The starting design was a 120-residue nanobody modelled against GABA type A receptor associated protein like 1, a ubiquitin-like autophagy protein.

Target: LRSIMKFQYKEDHPFEYRKKEGEKIRKKYPDRVPVIVEKAPKARVPDLDKRKYLVPSDLTVGQFYFLIRKRIHLRPEDALFFFVNNTIPPTSATMGQLYEDNHEEDYFLYVAYSDESVYGK

Starting nanobody: QVQLQESGGGLVQAGGSLRLSCAASGSVSGILIMGWYRQAPGKQRELVAAITSEGGTNYANSVKGRFTISRDNAANTVYLQMNSLKPEDTAVYYCNVVALEWGIIISMYWGQGTQVTVSS

A model of the two together, with the target as the first chain:
């Protein structure tokens, strides 16, 4: 695995709590995937007021990108990058596929965002 | 809940044009993205074009330069102007709306679909 990404959600909640919550969400909302979205360290963009999202499996990464940009009040010309396991996901992929390939053992998908194209810089 | 009503599909010769319309009604205040997907027989449904509430647009490479998406925010209506149509554009076209509801729930709503058939 590449360098470890840091998420406040994991600092705030022990693994067993997160796993129980992730399992509950997947059972209650089978057509959605639970996603944690947080600002990468040192990123010069606003924080999100909410970090946990229920995301339709059919939503594209590009559409999710727009929703997050809108939520942090970025204009279309402002740079923003997503990172999943230190990799920028393709915008044409669905969030369902991204989740299947990258969810953690607590059943959450973790997404960091930054104005820089390298995580943590 | 959001309800979508599509119109404008049909049969057209290659090189021709069609204009699709889709009006959203119901709980429309949370709508952030409106757009069009299409599905040809035996293929996966694919995004054709999307437009944000702020006018930002995104197009599939296969339609760029030929299709134009627009929206009337007051009428909660999205349009797809399809020019220079090709037989490979033949598909059922679905209106789609993406809304953020209840602060954290993202929902996609779909129209019933309208057939577009482009004859050679």
């Amino acid at each position: 695995l590449r360098s470890i990404m840091k998420f406040q959600y994991k600092e705030d909640h022990p693994f067993e709590y997160r796993k129980k919550e992730g399992e509950k969400i997947r059972k209650k909302y089978p057509d959605r995937v639970p996603v944690i979205v947080e600002k990468a360290p040192k990123a010069r963009v606003p924080d999100l007021d909410k970090r946990k999202y229920l995301v339709p499996s059919d939503l594209t990464v590009g559409q999710f990108y727009f929703l997050i940009r809108k939520r942090i009040h970025l204009r279309p010309e402002d740079a923003l990058f997503f990172f999943v396991n230190n990799t920028i996901p393709p915008t044409s992929a669905t969030m369902g596929q991204l989740y299947e390939d990258n969810h953690e053992e607590d059943y959450f998908l973790y997404v960091a965002y930054s104005d820089e194209s390298v995580y943590g810089k | 809940q959001v309800q979508l009503q599509e119109s404008g599909g049909g049969l057209v010769q290659a090189g021709g044009s069609l204009r699709l319309s889709c009006a959203a009604s119901g709980s429309v205040s949370g709508i952030l993205i409106m757009g069009w997907y299409r599905q040809a027989p035996g293929k996966q449904r694919e995004l054709v074009a999307a437009i944000t509430s702020e006018g930002g647009t995104n197009y599939a490479n296969s339609v760029k330069g030929r299709f134009t998406i627009s929206r009337d925010n007051a009428a909660n209506t999205v349009y797809l102007q399809m020019n220079s149509l090709k037989p490979e554009d033949t598909a059922v076209y679905y209106c789609n709306v993406v809304a953020l509801e209840w602060g954290i729930i993202i929902s996609m709503y779909w129209g019933q679909g309208t057939q577009v058939t482009v004859s050679s």

With each chain numbered sequentially, the nanobody's CDR3 lay along a target strand, Ile104 and Ile106 making backbone hydrogen bonds with the target's Leu54. The binder's Leu32, Ile33 and Thr52 rested against a helical stretch carrying Gln63, Phe66, Leu67 and Lys70. Salt bridges joined binder Glu54 to target Lys70, and framework Arg45 to target Asp58. All structures here, and every gain, loss or lack of change, were computed rather than measured.

## Round 1: S53D

S53D, in CDR2, gave a poorer predicted binder. Serine had only grazed the target's Lys70, and aspartate might have paired with that charge, but the variant could not be placed reliably, leaving the cause unclear.

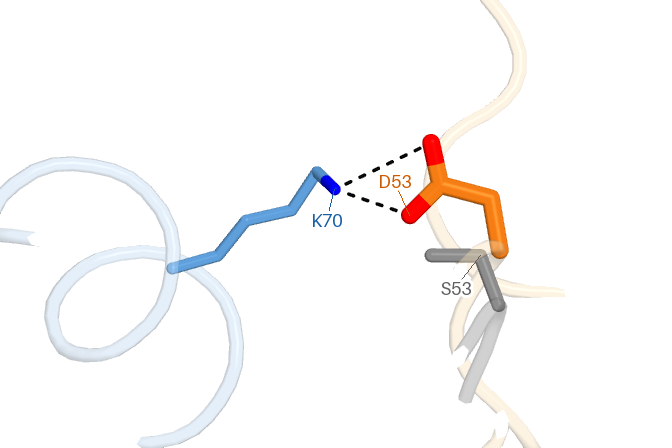
S53D beside target Lys70, with the old side chain gray, the new one orange and target residues blue. Here and below, any dashes link polar atoms that lie close in one sampled model; the text goes by what most predictions agree on, which may be fewer bonds.

## Round 2: E54Q

With E54Q, also in CDR2, the modelled interaction became much weaker. Glutamine keeps glutamate's shape but lacks the charge for the salt bridge to target Lys70. No dependable pose emerged, suggesting that this ion pair helped anchor the loop.

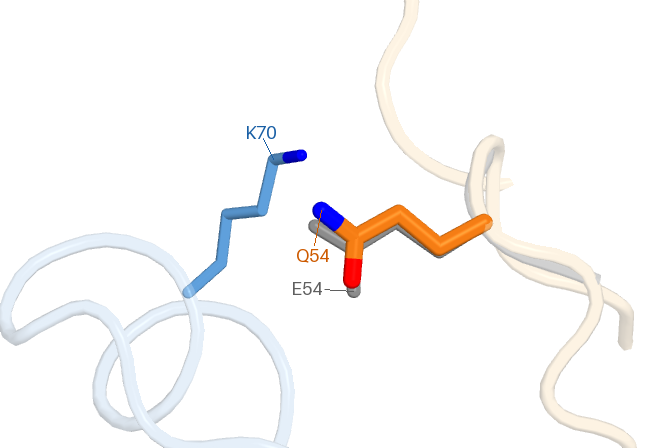
E54Q near target Lys70, with the variant laid onto the earlier design's pose.

## Round 3: I33M

The CDR1 mutation I33M weakened the modelled interaction. Isoleucine had nestled against target Gln63, Phe66 and Leu67, whereas the methionine variant's position was uncertain. A long, flexible chain may have suited this surface less than a compact, branched one.

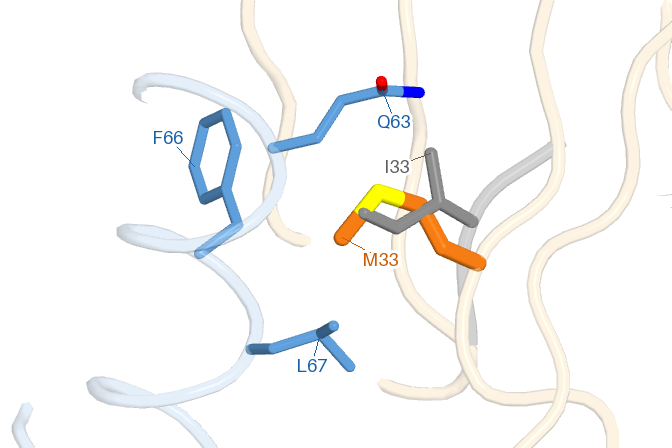
I33M with target Gln63, Phe66 and Leu67.

## Round 4: I104G

I104G, in CDR3, produced a much better predicted binder and became the baseline. Glycine gave up isoleucine's contact with target Lys50 but kept the backbone hydrogen bond to Leu54. Contacts alone did not explain the gain; perhaps glycine's conformational freedom let the loop meet the strand with less strain.

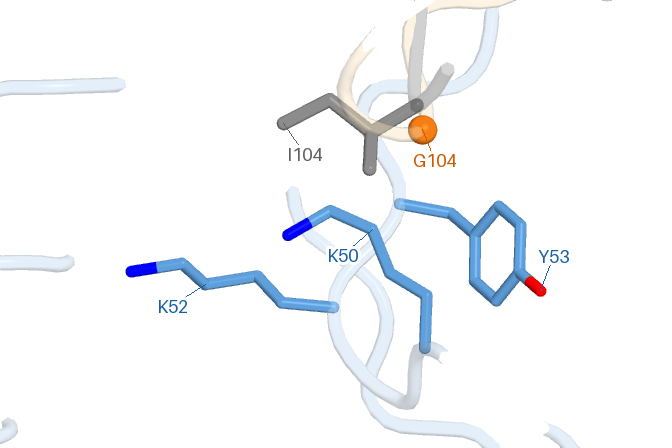
I104G beside target Lys50, Lys52 and Tyr53.

## Round 5: S53K

The modelled interaction weakened sharply with S53K. In the new baseline, serine brushed target Phe66 and Lys70; lysine brushed only Lys70, although binder Asn58 gained contact with Phe66 and Ile106 with Tyr53. Like charges may have repelled, but since aspartate also lost ground, the position probably preferred a small, neutral residue.

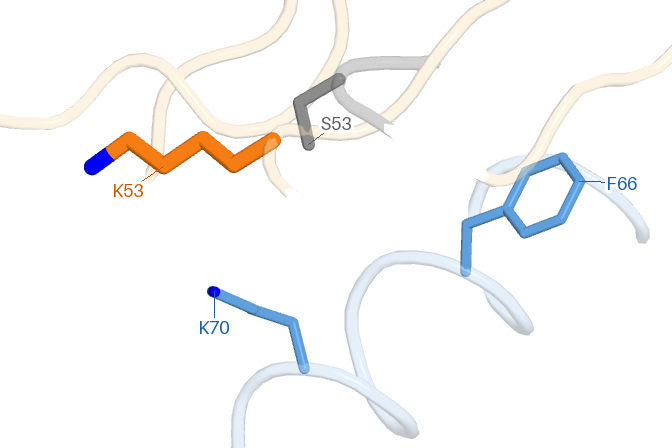
S53K with target Phe66 and Lys70.

## Round 6: G104P

G104P made a far poorer predicted binder. Proline kept the backbone bond to target Leu54 and touched Tyr53, while binder Val98 reached Leu67 and the Gly103 backbone bonded to Arg71. However, binder Ser107 lost its hydrogen bond to Arg32. The rigid ring plausibly restricted a loop that benefited from flexibility.

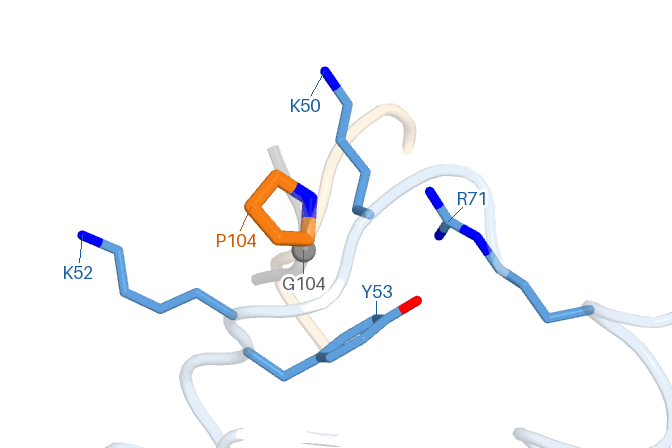
G104P among target Lys50, Lys52, Tyr53 and Arg71.

## Round 7: I105V

I105V left the modelled interaction essentially unchanged, and the baseline stood. The shorter CDR3 side chain still lay against target Leu54 but no longer reached Arg32, so that contact apparently contributed little.

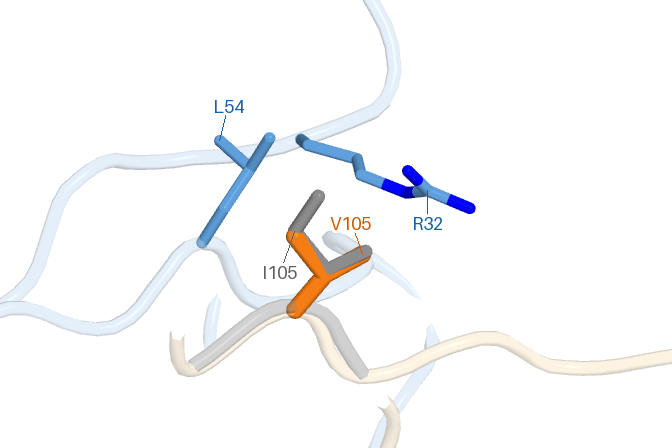
I105V with target Arg32 and Leu54.

## Round 8: N58Q

With N58Q, in CDR2, the modelled interaction grew stronger, and the mutation joined I104G in the baseline. Asparagine had made no consistent target contact. Glutamine, longer by a methylene, hydrogen-bonded to target Thr60 and the backbone of Thr91, so reach was the likely advantage. In the framework, Tyr37 gained a hydrogen bond to the backbone of target Asp58, and Leu47 settled against Thr60.

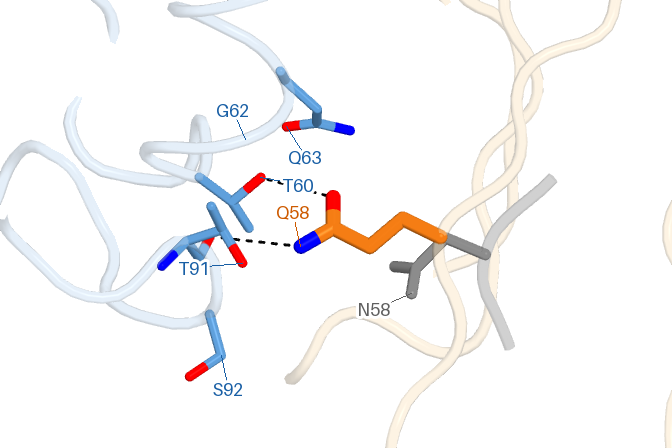
N58Q near target Thr60, Gly62, Gln63, Thr91 and Ser92.

## Round 9: Q58D

A much poorer predicted binder came from Q58D. The hydrogen bonds to target Thr60 and Thr91 gave way to contact with Phe66, and binder Tyr37 lost its bond to the target's Asp58 backbone. Aspartate is as short as asparagine and cannot ordinarily donate a hydrogen bond, which probably compounded the loss of reach.

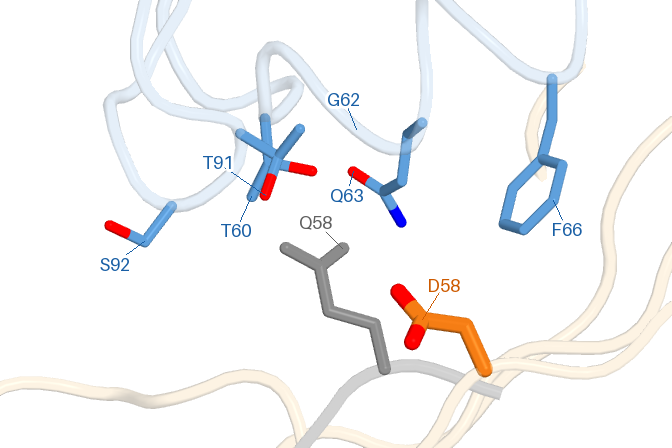
Q58D with target Thr60, Gly62, Gln63, Phe66, Thr91 and Ser92.

## Round 10: V98L

V98L, at the base of CDR3, greatly weakened the modelled interaction. Both side chains touched target Leu59, but the surroundings shifted. Binder Tyr37, Ala50 and Thr52 gained contacts along the helix, while Ile33 left Gln63, Leu47 left Thr60, and Tyr37 lost its bond to the Asp58 backbone. The extra bulk seemed to nudge the nanobody out of its seat.

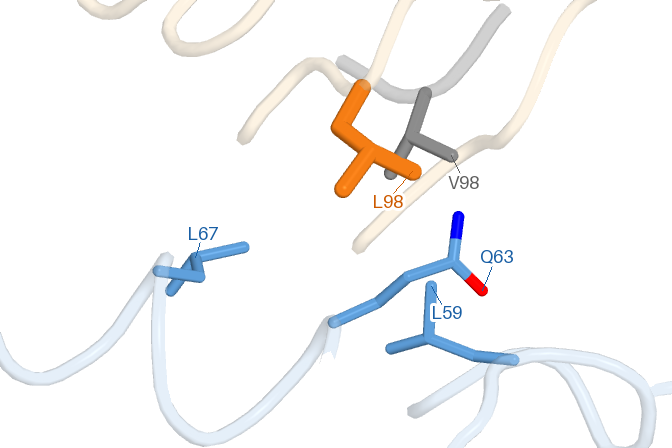
V98L with target Leu59, Gln63 and Leu67.

## Round 11: G104D

G104D yielded a poorer predicted binder. Aspartate formed a salt bridge with target Lys50, and the binder's Gly103 backbone bonded to Arg71, but position 104 lost its backbone bond to Leu54. Binder Leu100 also parted from Tyr53 and Arg71, and Ile105 from Arg32. The ion pair apparently could not repay the disturbance to the loop.

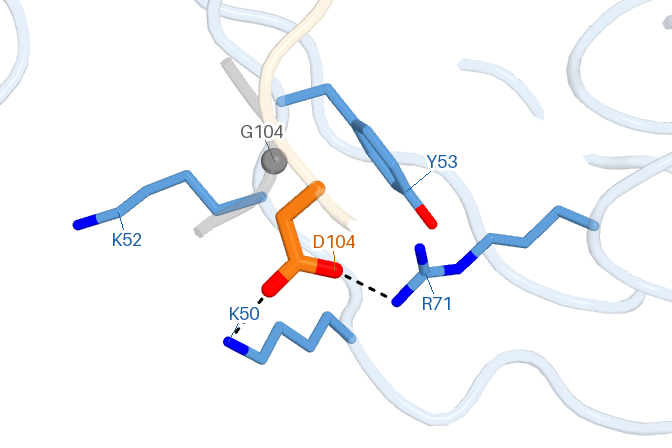
G104D near target Lys50, Lys52, Tyr53 and Arg71.

## Round 12: I33L

Under I33L, the modelled interaction was far weaker. Leucine retained target Gln63 but lost Phe66 and Leu67, and binder Glu54 also left Phe66. New contacts from binder Leu47, Gln58 and Ile105 did not compensate. Since leucine and isoleucine are isomers, the branch position likely mattered more than hydrophobicity alone.

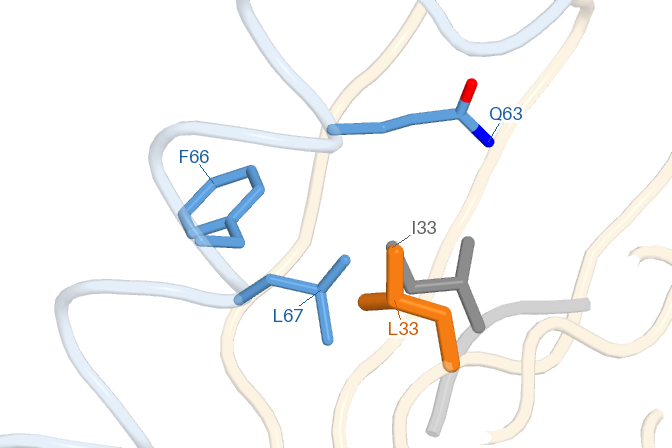
I33L against target Gln63, Phe66 and Leu67.

## Round 13: I33Y

I33Y was a much poorer predicted binder. Tyrosine hydrogen-bonded to target Gln63 and kept contact with Phe66, but lost Leu67. The framework suffered too, as Arg45 lost its salt bridge to target Asp58, Tyr37 its bond to that residue's backbone, and Leu47 its contact with Thr60. The ring may have wedged the surfaces apart.

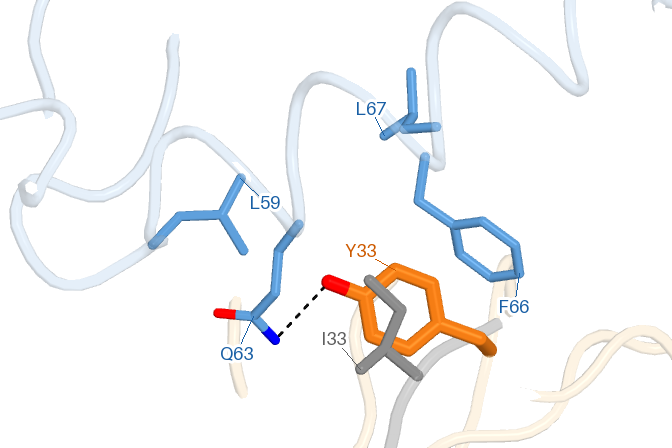
I33Y with target Leu59, Gln63, Phe66 and Leu67.

## Round 14: L100N

The modelled interaction got weaker with L100N, in CDR3. Leucine had leaned on target Tyr53 and Arg71, whereas asparagine only skimmed Leu67 and Arg71. A polar amide was presumably a poor partner for the aromatic ring and arginine's aliphatic stem.

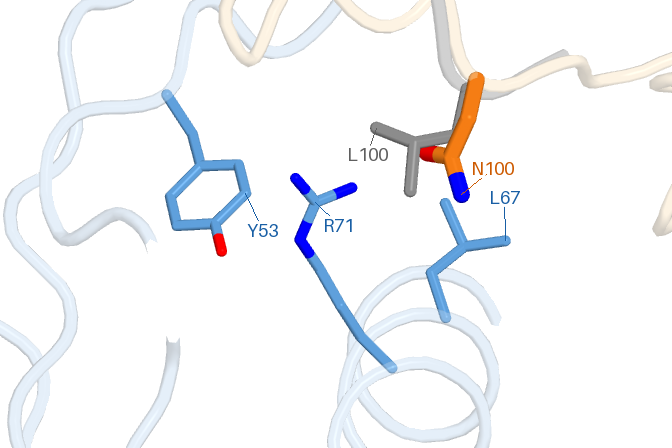
L100N near target Tyr53, Leu67 and Arg71.

## Round 15: L100I

L100I was about as good a predicted binder as the baseline, which stayed in place. Isoleucine kept target Arg71 and traded Tyr53 for Leu67. This site seemed to need hydrophobic bulk without demanding an exact shape.

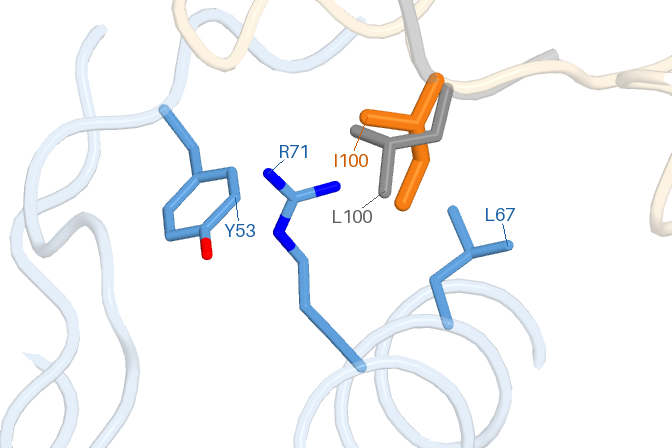
L100I with target Tyr53, Leu67 and Arg71.

## Round 16: I106R

I106R, in CDR3, left the modelled interaction much weaker. Isoleucine had tucked among target Val55, Pro56, Phe64 and Leu67, with backbone bonds to Arg32 and Leu54. The variant had no trustworthy pose, probably because this hydrophobic pocket could not accommodate a long, charged side chain.

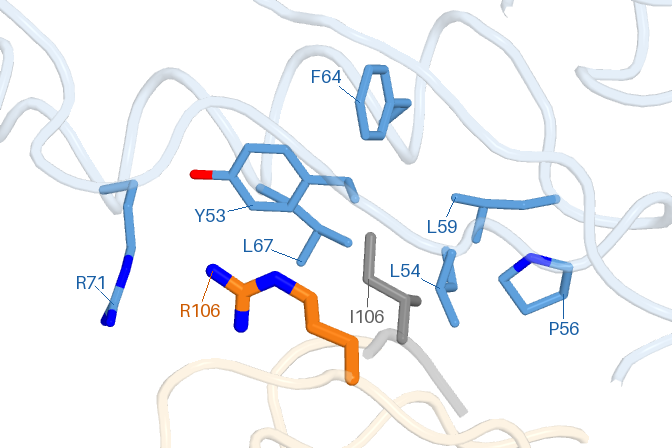
I106R, laid onto the earlier design's pose, with target Tyr53, Leu54, Pro56, Leu59, Phe64, Leu67 and Arg71.

## Round 17: I106V

I106V made little difference to the modelled interaction and was not carried forward. Valine preserved the backbone bonds and the pocket contacts, except with target Phe64. Binder Leu47 and Ala50 gained Gln63, while Ile33 lost Phe66 and Leu67, and Glu54 lost Phe66. A smaller branched hydrophobe appeared sufficient for the pocket.

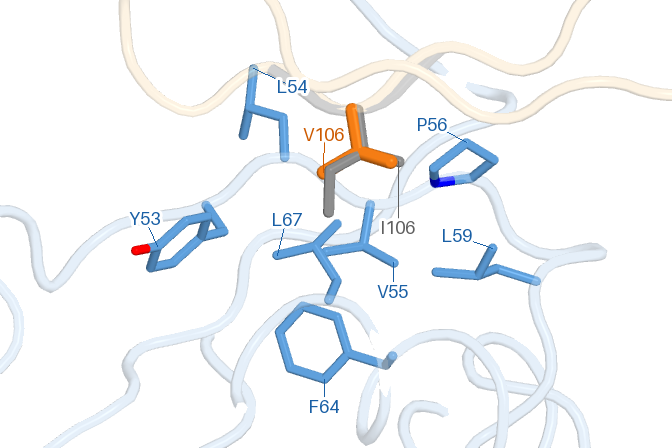
I106V among target Tyr53, Leu54, Val55, Pro56, Leu59, Phe64 and Leu67.

## The final design

The best design carried I104G and N58Q. It was a far better predicted binder than the start, with a confidently modelled interface.

Final nanobody: QVQLQESGGGLVQAGGSLRLSCAASGSVSGILIMGWYRQAPGKQRELVAAITSEGGTQYANSVKGRFTISRDNAANTVYLQMNSLKPEDTAVYYCNVVALEWGGIISMYWGQGTQVTVSS

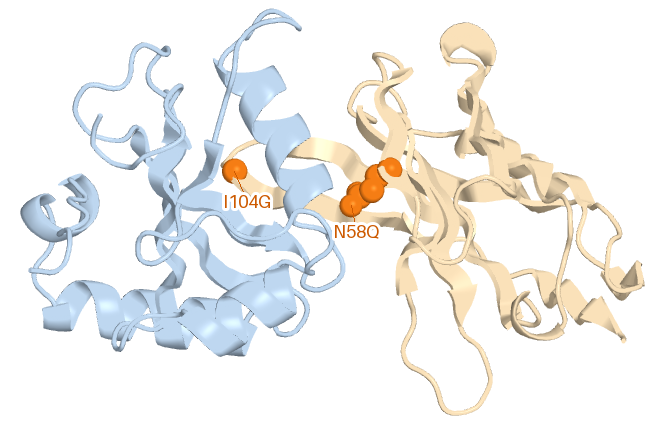
The final complex, with the target pale blue, the binder pale orange and side chains differing from the start as orange spheres.

Along the target's strand, the predictions favored CDR3 backbone bonding to Leu54, with glycine at binder position 104 and isoleucine or valine at 105 and in the pocket at 106. Position 100 took leucine or isoleucine, and 98 preferred valine. Against the target's helix, they favored isoleucine at binder position 33, serine at 53 and glutamate at 54 to meet Lys70. Glutamine at 58 reached the target's Thr60 and Thr91, while framework Tyr37 and Arg45 held its Asp58.

The predictions argued against charge at binder positions 53, 58 and 106, a polar residue at 100, neutralizing 54, and enlarging or reshaping 33 or 98. At 104, every side chain tried did worse than glycine despite touching the target, so an added contact was no guarantee of a better predicted binder.